The target is a RAMA domain-containing protein from Clostridium, possibly just one domain of the full protein. The site in question is a mostly helical patch with some adjoining loops, where acidic and hydrophobic side chains lie close together.

Target sequence: MDDLTLLKLLIQEKKYPYFTDDELTGFLVINGNNIRLTAGKLVLMKADGEKSIKVGPITIENPGPEYWNNLSRQYISEYQQESASSGYYNTSMKRVDE

The binder is a 121-residue nanobody (VHH) that starts as: EVQLLESGGGLVQPGGSLRLSCAASGFTIRDSAMYWVRQAPGKGPEWVSTIIGRRGFIYYADSVKGRFTISRDNSKNTLYLQMNSLRAEDTAVYYCAKTDPYSYPGNFSYRGQGTLVTVSS

Predicted starting complex, target first:
């Protein structure tokens, strides 16, 4: 599974669309292609999203900030645990969402 | 064909300002993740700033945050980097670059020939 497809799964992009492929690729690059780190930051951006999301003729309810914040915390925790286990981590691009 | 052409570099005193431009052709910068990357003599490339997609998400390296401003003029398909409060350590060749969402993971983006910025007394 390629990085873009995995990222979309982790951030639940199919069910709750928020980003374009170009945006997702850009975020992967600036986060050193680390999927968990990137996913954790991106779901936080969905916490600021509209309560209702239009997808063509269908309106989807945003599950809300608590849902996305919990998911972010999970992914960041997994990233931190993974980094400690490997003994090193490449962060040549150190930009994070503010 | 994707082409990127940087300009606006030059010699400037510390504390001075320069505005870099990157003229793009062969794609629409509004729909892309666009990057400024710099390379000082004898050093590896260093990411400087990024503007991403139609919504224009903007990020900066800590070393330039507050001093540099990335922007674009989508009608001219041109990317900019306004550099203020320049320091000697900002001396480098500056490149604009892009990635493609369909590129193989790890495949490097397109970049131009670069424009030299020298910050010296």
């Amino acid at each position: 599974m390629d990085d873009l497809t995995l990222l979309k799964l982790l951030i639940q992009e199919k069910k709750y669309p928020y980003f374009t492929d170009d945006e997702l690729t850009g975020f992967l690059v600036i986060n050193g292609n680390n999927i968990r780190l990137t996913a954790g930051k991106l779901v936080l951006m969905k916490a600021d999203g509209e309560k209702s999301i239009k997808v063509g003729p269908i309106t989807i309810e945003n599950p809300g900030p608590e849902y996305w914040n919990n998911l972010s915390r999970q992914y960041i925790s997994e990233y931190q645990q993974e980094s400690a286990s490997s003994g090193y981590y490449n962060t040549s691009m150190k930009r994070v969402d503010e | 064909e994707v082409q990127l052409l940087e300009s606006g570099g030059g010699l400037v005193q510390p504390g001075g300002s320069l505005r870099l431009s990157c003229a793009a052709s062969g794609f629409t910068i509004r729909d892309s993740a666009m990057y400024w990357v710099r390379q000082a003599p004898g050093k590896g490339p260093e990411w400087v700033s990024t503007i991403i997609g139609r919504r224009g998400f903007i990020y900066y390296a800590d070393s330039v945050k507050g001093r540099f401003t990335i922007s674009r003029d989508n009608s001219k398909n041109t990317l900019y980097l306004q550099m203020n409060s320049l320091r000697a350590e900002d001396t480098a060749v500056y490149y604009c670059a892009k990635t493609d969402p369909y590129s193989y993971p790890g495949n490097f983006s397109y970049r131009g020939q670069g424009t030299l910025v020298t910050v010296s007394s």

Numbering runs sequentially along each chain and follows no antibody scheme. Every statement about binding here comes from a computed assessment of a modelled interface, so neither structures nor outcomes are measured. Each round makes one mutation in the current lead, meaning the best design so far.

Round 1 tries p.Asp100Thr in CDR3. The starting design cannot be placed reliably on the target, so Asp100 has no contacts to describe. The predicted verdict is neutral. Thr100 only grazes target Thr25, and the starting design remains the current lead.

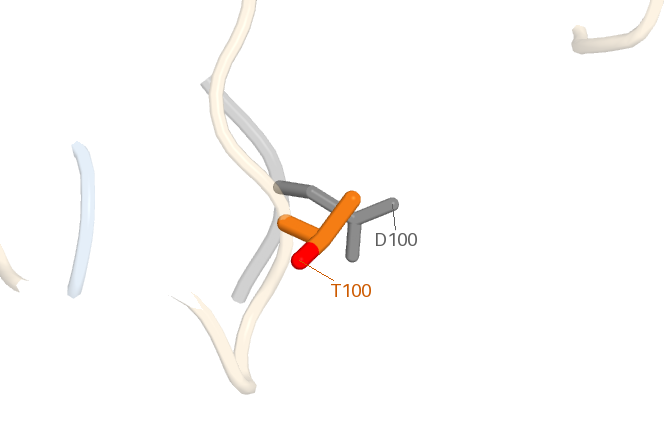
Close-up of p.Asp100Thr, with the old side chain gray and the new one orange; target residues, blue in these views, are too distant to appear here. The close-ups each come from a single predicted structure, whose polar contacts are dashed; the text follows the consensus of the predictions, so the two can differ.

Round 2 makes p.Phe57Trp in CDR2, again with no dependable placement for the old residue. In this variant, the modelled association with the target is stronger than in the current lead. Trp57 rests against target Phe19, Glu23, Phe27 and Met45. The larger indole probably covers this mostly hydrophobic patch well enough to anchor the nanobody. The mutation is carried forward.

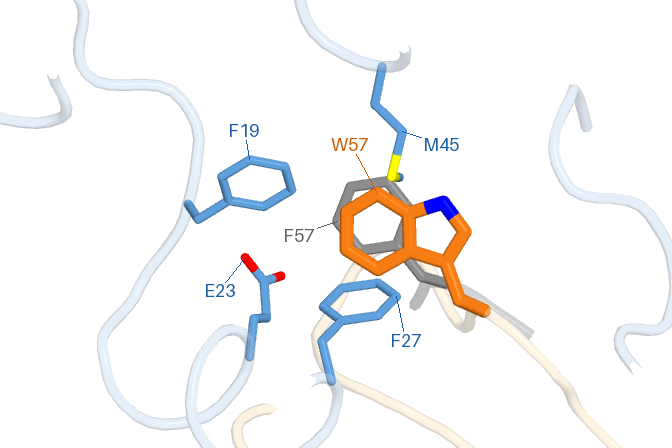
The p.Phe57Trp mutation with target Phe19, Glu23, Phe27 and Met45.

Round 3 is p.Tyr59Met, replacing a CDR2 ring that lies against target Phe27 and Ile30. The variant shows poorer predicted binding. Met59 reaches the same residues, so the contacts alone don't explain the drop, though a flexible chain may fit them less snugly than a flat ring. Tyr59 stays.

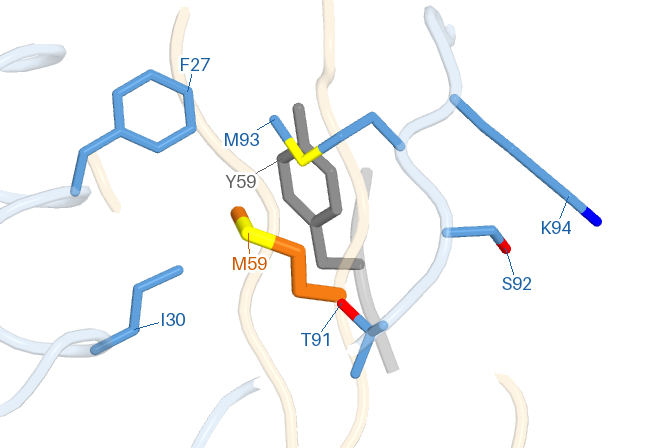
The p.Tyr59Met mutation with target Phe27, Ile30 and Thr91 through Lys94.

Round 4 tests p.Asp31Ser in CDR1, where the aspartate just brushes target Asp22. The computed result is a tie. Ser31 is equally peripheral, which suggests that any repulsion between the aspartates matters little. The current lead keeps Asp31.

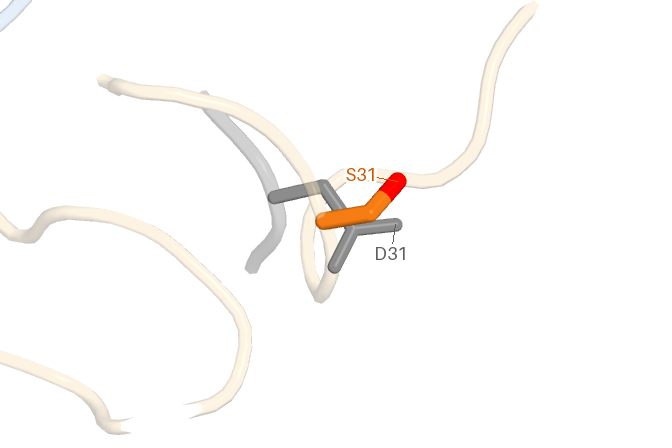
Close-up of p.Asp31Ser, with no target residue near enough to draw.

Round 5 brings p.Ala33Thr to CDR1, where the alanine lightly contacts target Asp22 and Gly26. This variant is predicted to hold the target more tightly than the current lead does. Thr33 hydrogen bonds with target Asp22 through its own backbone, and has bonds to both the backbone and side chain of that aspartate. The pose shifts, costing binder Tyr102 its hydrogen bond to target Asp21 and binder Phe108 its contact with target Val29. A small hydroxyl-bearing residue suits a carboxylate neighbor, and the new bonds plausibly outweigh those losses. Thr33 is kept.

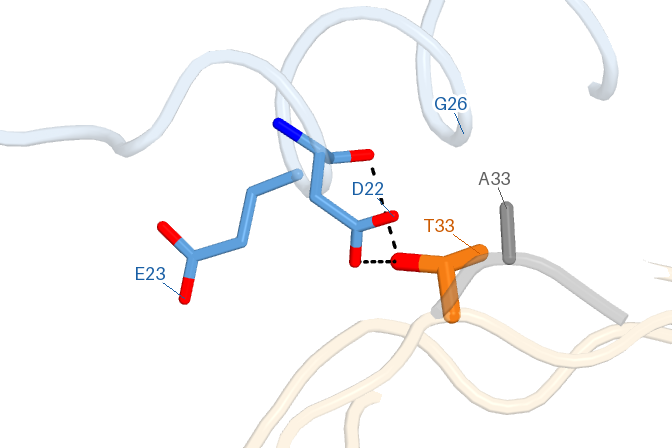
The p.Ala33Thr mutation with target Asp22, Glu23 and Gly26.

Round 6 applies p.Tyr59Met to the new lead, whose tyrosine still sits against target Phe27 and Ile30. The variant shows much poorer modelled binding. Methionine again keeps those partners, so the likely difference is quality of fit, with the aromatic ring preferred in both backgrounds. The mutation is dropped.

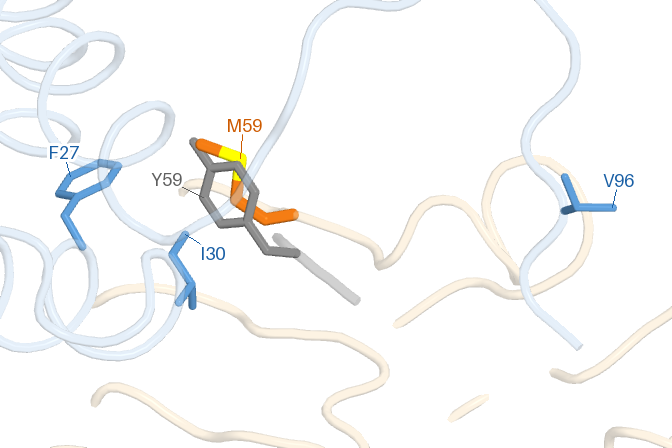
The p.Tyr59Met mutation with target Phe27, Ile30 and Val96.

Round 7 tries p.Thr50Val in CDR2, where the threonine leans on target Ile30. The predicted verdict is a gain. Val50 only skims that isoleucine, while binder Tyr102 recovers its hydrogen bond to target Asp21. The direct contacts don't account for the improvement; exchanging a hydroxyl for a methyl may suit the nonpolar surroundings or settle nearby binder side chains. Val50 joins the current lead.

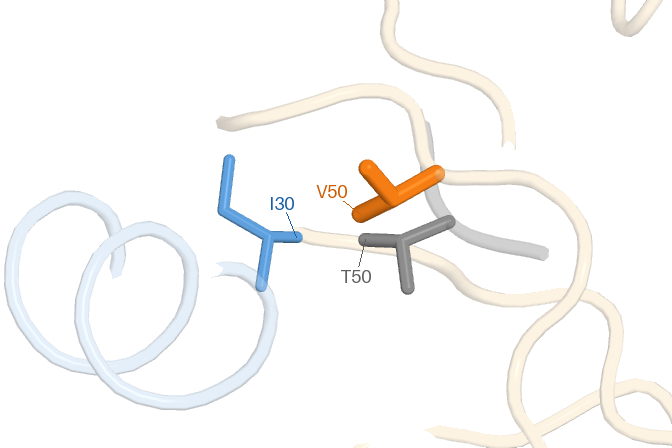
The p.Thr50Val mutation beside target Ile30.

Round 8 makes p.Ser32Asn in CDR1, at a serine in marginal contact with target Asp22. The variant's computed grip is about as strong as the current lead's. Asn32 is just as marginal, so its amide apparently finds nothing useful to do. Ser32 remains.

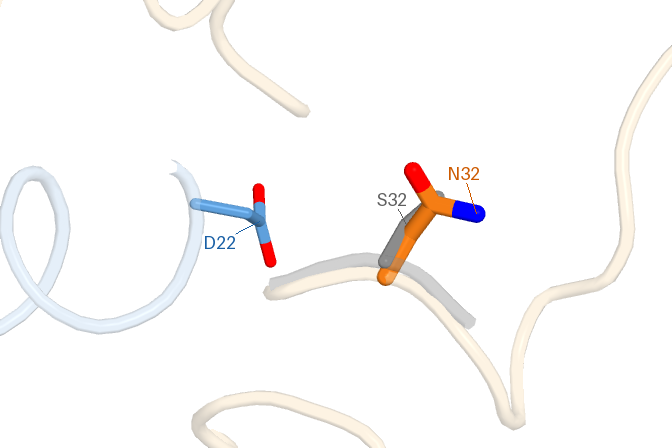
The p.Ser32Asn mutation beside target Asp22.

Round 9 is p.Pro101Gly, removing a CDR3 ring that rests on target Asp21 and Asp22. The variant shows essentially unchanged predicted binding. Gly101 has no persistent contact and binder Tyr102 loses its bond to target Asp21, while binder Val50 settles against target Ile30. Either these changes offset each other or the lost contacts are worth little. Pro101 stays.

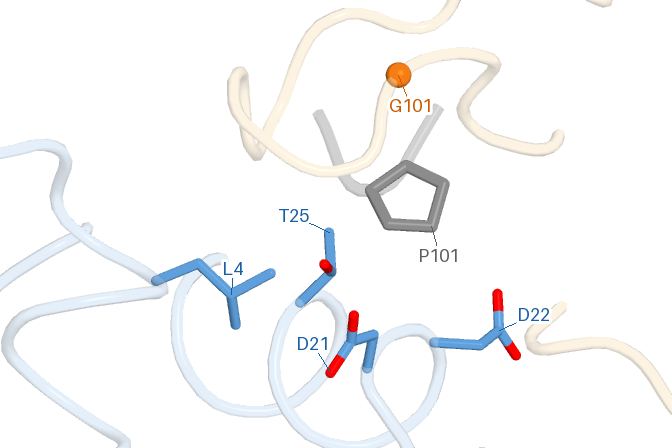
The p.Pro101Gly mutation with target Leu4, Asp21, Asp22 and Thr25.

Round 10 tests p.Thr33Arg at the CDR1 residue that hydrogen bonds to target Asp22. The computed result is a large loss, and the variant can no longer be placed with confidence. Arginine might seem a natural partner for an acidic patch, but there is probably no room for it so close to the target helix. Thr33 is retained.

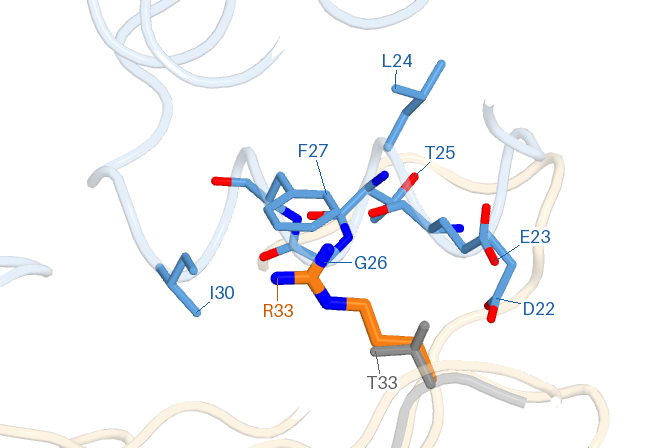
The p.Thr33Arg variant laid onto the earlier design's pose, with target Asp22 through Phe27 and Ile30.

Round 11 tries p.Trp57Ile in CDR2, where the indole now spans target Tyr18, Phe19, Glu23, Phe27 and Met45. In this variant, the predicted association is weaker than in the current lead. Ile57 merely grazes target Phe27 and Met45, and new packing between binder Arg55 and target Glu23 does not make up for it. Since tryptophan also beats phenylalanine, the patch seems to need breadth as well as hydrophobicity. Trp57 stays.

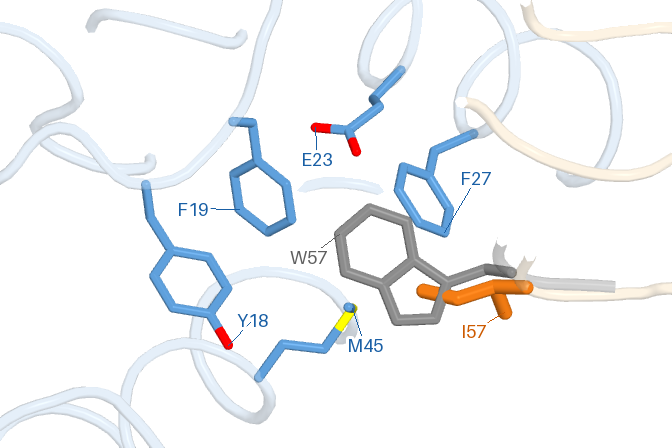
The p.Trp57Ile mutation with target Tyr18, Phe19, Glu23, Phe27 and Met45.

Round 12 makes p.Gly106Ser in CDR3, where the glycine brushes target Val29. The variant shows about the same modelled binding. Ser106 finds no lasting partner, and binder Pro105 gives up its contact with target Leu28 and its backbone hydrogen bond to target Asn33. In exchange, binder Val50 meets target Ile30 and binder Tyr104 meets target Asp3. It looks like an even trade, and Gly106 is kept.

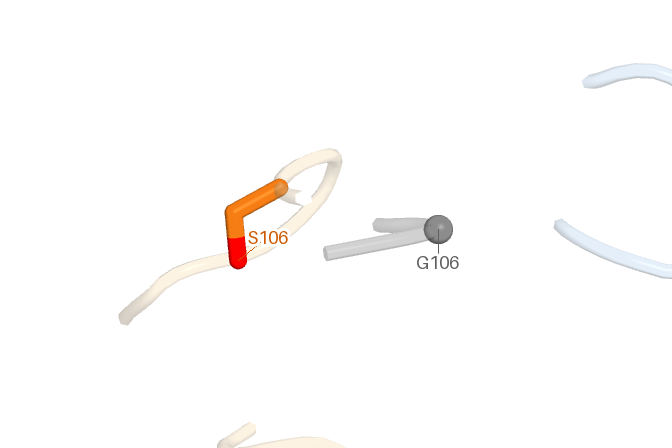
Close-up of p.Gly106Ser with the old binder laid onto the new pose and no target residue in drawing range.

Round 13 is p.Arg55Met in CDR2. The arginine lies against target Tyr18, hydrogen bonds to its backbone and forms a salt bridge with target Glu23. The predicted verdict is a loss. Met55 has only a glancing contact with that glutamate, the pose shifts, and binder Tyr102 lets go of target Asp21. Methionine offers length without charge or side-chain donors, so the guanidinium is probably what counts. Arg55 remains.

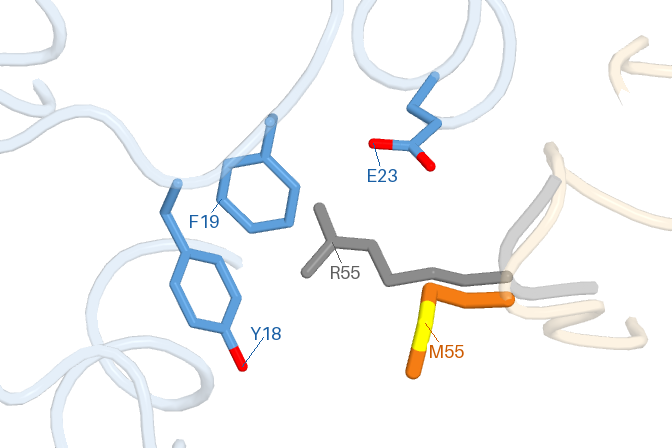
The p.Arg55Met mutation with target Tyr18, Phe19 and Glu23.

Round 14 tests p.Gly53Met in CDR2, where the glycine sits just within reach of target Asp22 and Glu23. This variant is expected to bind more weakly than the current lead. Met53 makes no consistent contact, but its surroundings rearrange. Binder Tyr35, Val50 and Arg55 gain packing with target Gly26, Ile30 and Glu23, respectively, while binder Ile52, Trp57 and Tyr102 lose their respective contacts with target Gly26, Glu23 and Asp21. The added bulk likely disturbs how the loop seats. The mutation is discarded.

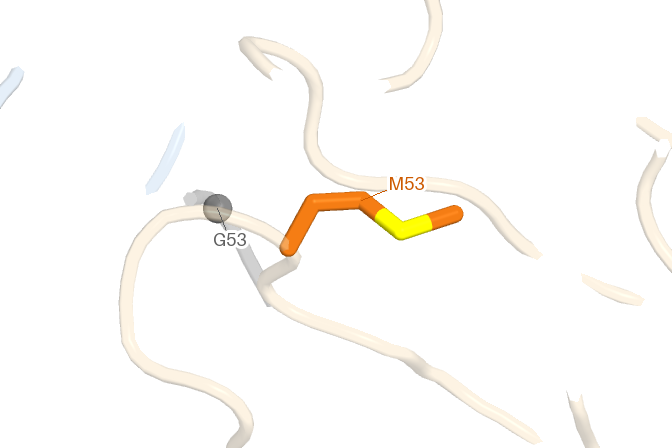
Close-up of p.Gly53Met with the old binder laid onto the new pose and no target residue close enough to show.

Round 15 tries p.Thr33Ser, at the CDR1 threonine bonded to the side chain and backbone of target Asp22. The variant shows no real change in predicted binding. Ser33 still hydrogen bonds to the aspartate, although the bond to its backbone goes, as does the one from binder Tyr102 to target Asp21. A small residue with a hydroxyl appears to be enough, with the methyl optional. The current lead keeps Thr33.

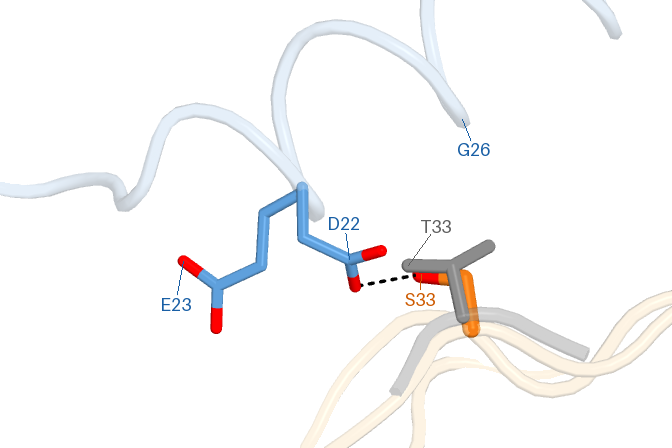
The p.Thr33Ser mutation with target Asp22, Glu23 and Gly26.

Round 16 makes p.Tyr102Phe in CDR3, where the tyrosine hydrogen bonds to target Asp21. The computed verdict is neutral. Phe102 has no stable contact, and binder Pro101 also slips off that aspartate. The bond may add little because water can satisfy the same groups. Tyr102 stays.

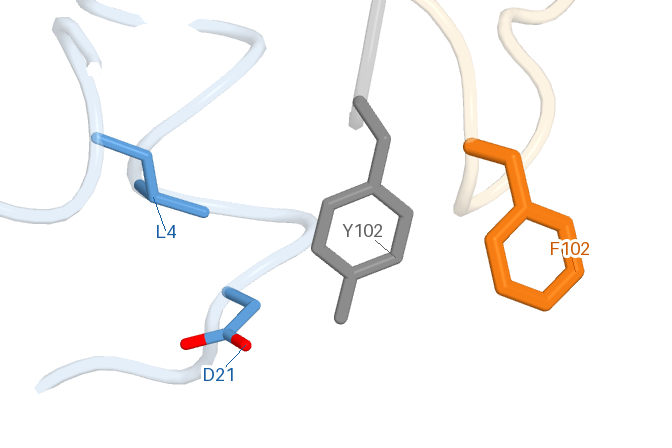
The p.Tyr102Phe mutation with target Leu4 and Asp21.

Round 17 is p.Tyr102Asn, exchanging the same partner of target Asp21 for a short amide. In this variant, the modelled interaction is about as strong as in the current lead. Asn102 makes no lasting contact, and binder Pro101 again leaves target Asp21. The ring thus seems as dispensable as the hydroxyl. The current lead is unchanged.

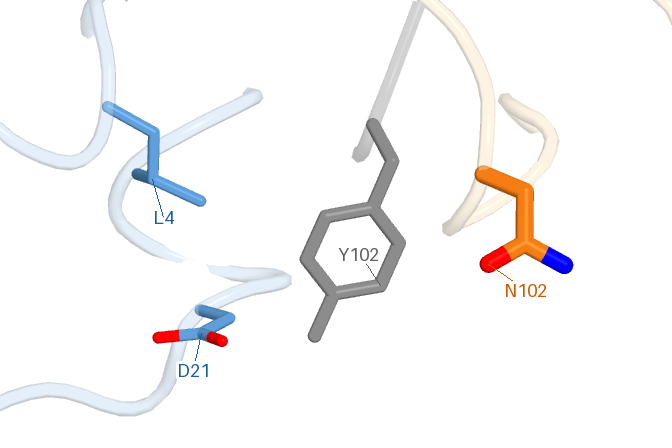
The p.Tyr102Asn mutation with target Leu4 and Asp21.

Round 18 tests p.Gly53Asn at the CDR2 glycine that skims target Asp22 and Glu23. The variant shows far poorer predicted binding. Asn53 presses against target Glu23 and hydrogen bonds to it, and binder Arg55 gains packing there too. However, binder Thr33 loses its bond to the backbone of target Asp22, binder Ile52 leaves target Gly26, and binder Tyr102 releases target Asp21. Both glycine replacements cost that Ile52 contact, suggesting that a side chain here keeps the loop from lying flush on the helix. Gly53 stays.

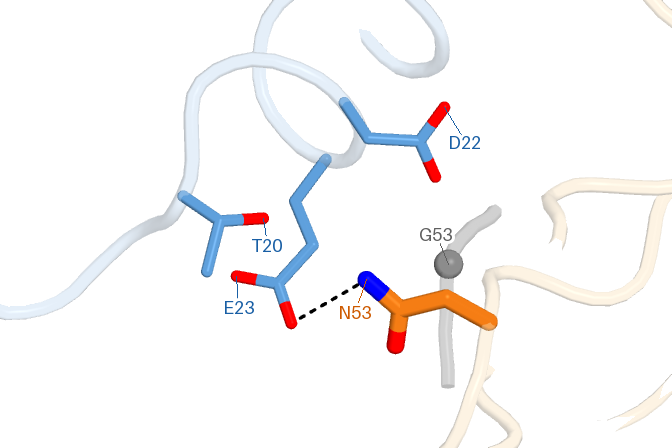
The p.Gly53Asn mutation with target Thr20, Asp22 and Glu23.

The best design overall carries p.Phe57Trp, p.Ala33Thr and p.Thr50Val. Its predicted binding is far better than that of the starting design, though confidence in the modelled interface is only moderate.

Final sequence: EVQLLESGGGLVQPGGSLRLSCAASGFTIRDSTMYWVRQAPGKGPEWVSVIIGRRGWIYYADSVKGRFTISRDNSKNTLYLQMNSLRAEDTAVYYCAKTDPYSYPGNFSYRGQGTLVTVSS

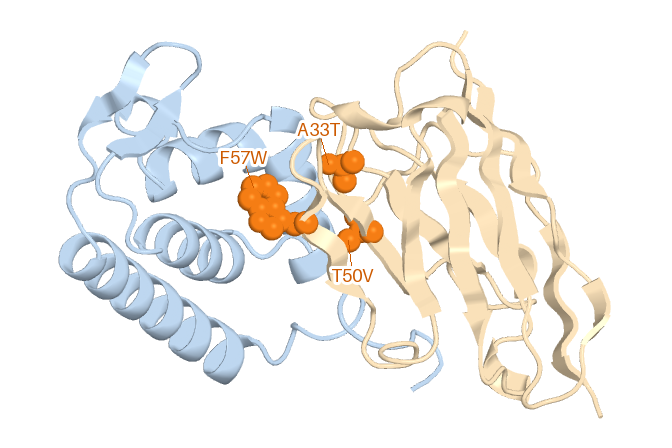
The whole final complex, with the target pale blue, the binder pale orange and the side chains that differ from the start as orange spheres.

For this target, the predictions favor a binder that grips mainly through CDR2, with a polar anchor in CDR1. They favor a broad tryptophan at binder position 57 over target Phe19, Phe27 and Met45, tyrosine at 59 against target Phe27 and Ile30, and arginine at 55 for target Glu23 and the Tyr18 backbone. Binder position 33 does best with threonine or serine facing target Asp22, and position 50 prefers valine to threonine.

In the model, binder Ile52 also lies along the helix, Tyr35 and framework Trp47 meet target Val29, framework Glu46 meets target Arg95, and binder Pro105 meets target Leu28 and Asn33, but none of these is tested by mutation. Binder positions 31, 32, 100, 101, 102 and 106 tolerate the substitutions tried without benefiting. The predictions argue against arginine at 33, smaller side chains at 57, methionine at 55 or 59, and added bulk at Gly53, even when it brings a new hydrogen bond.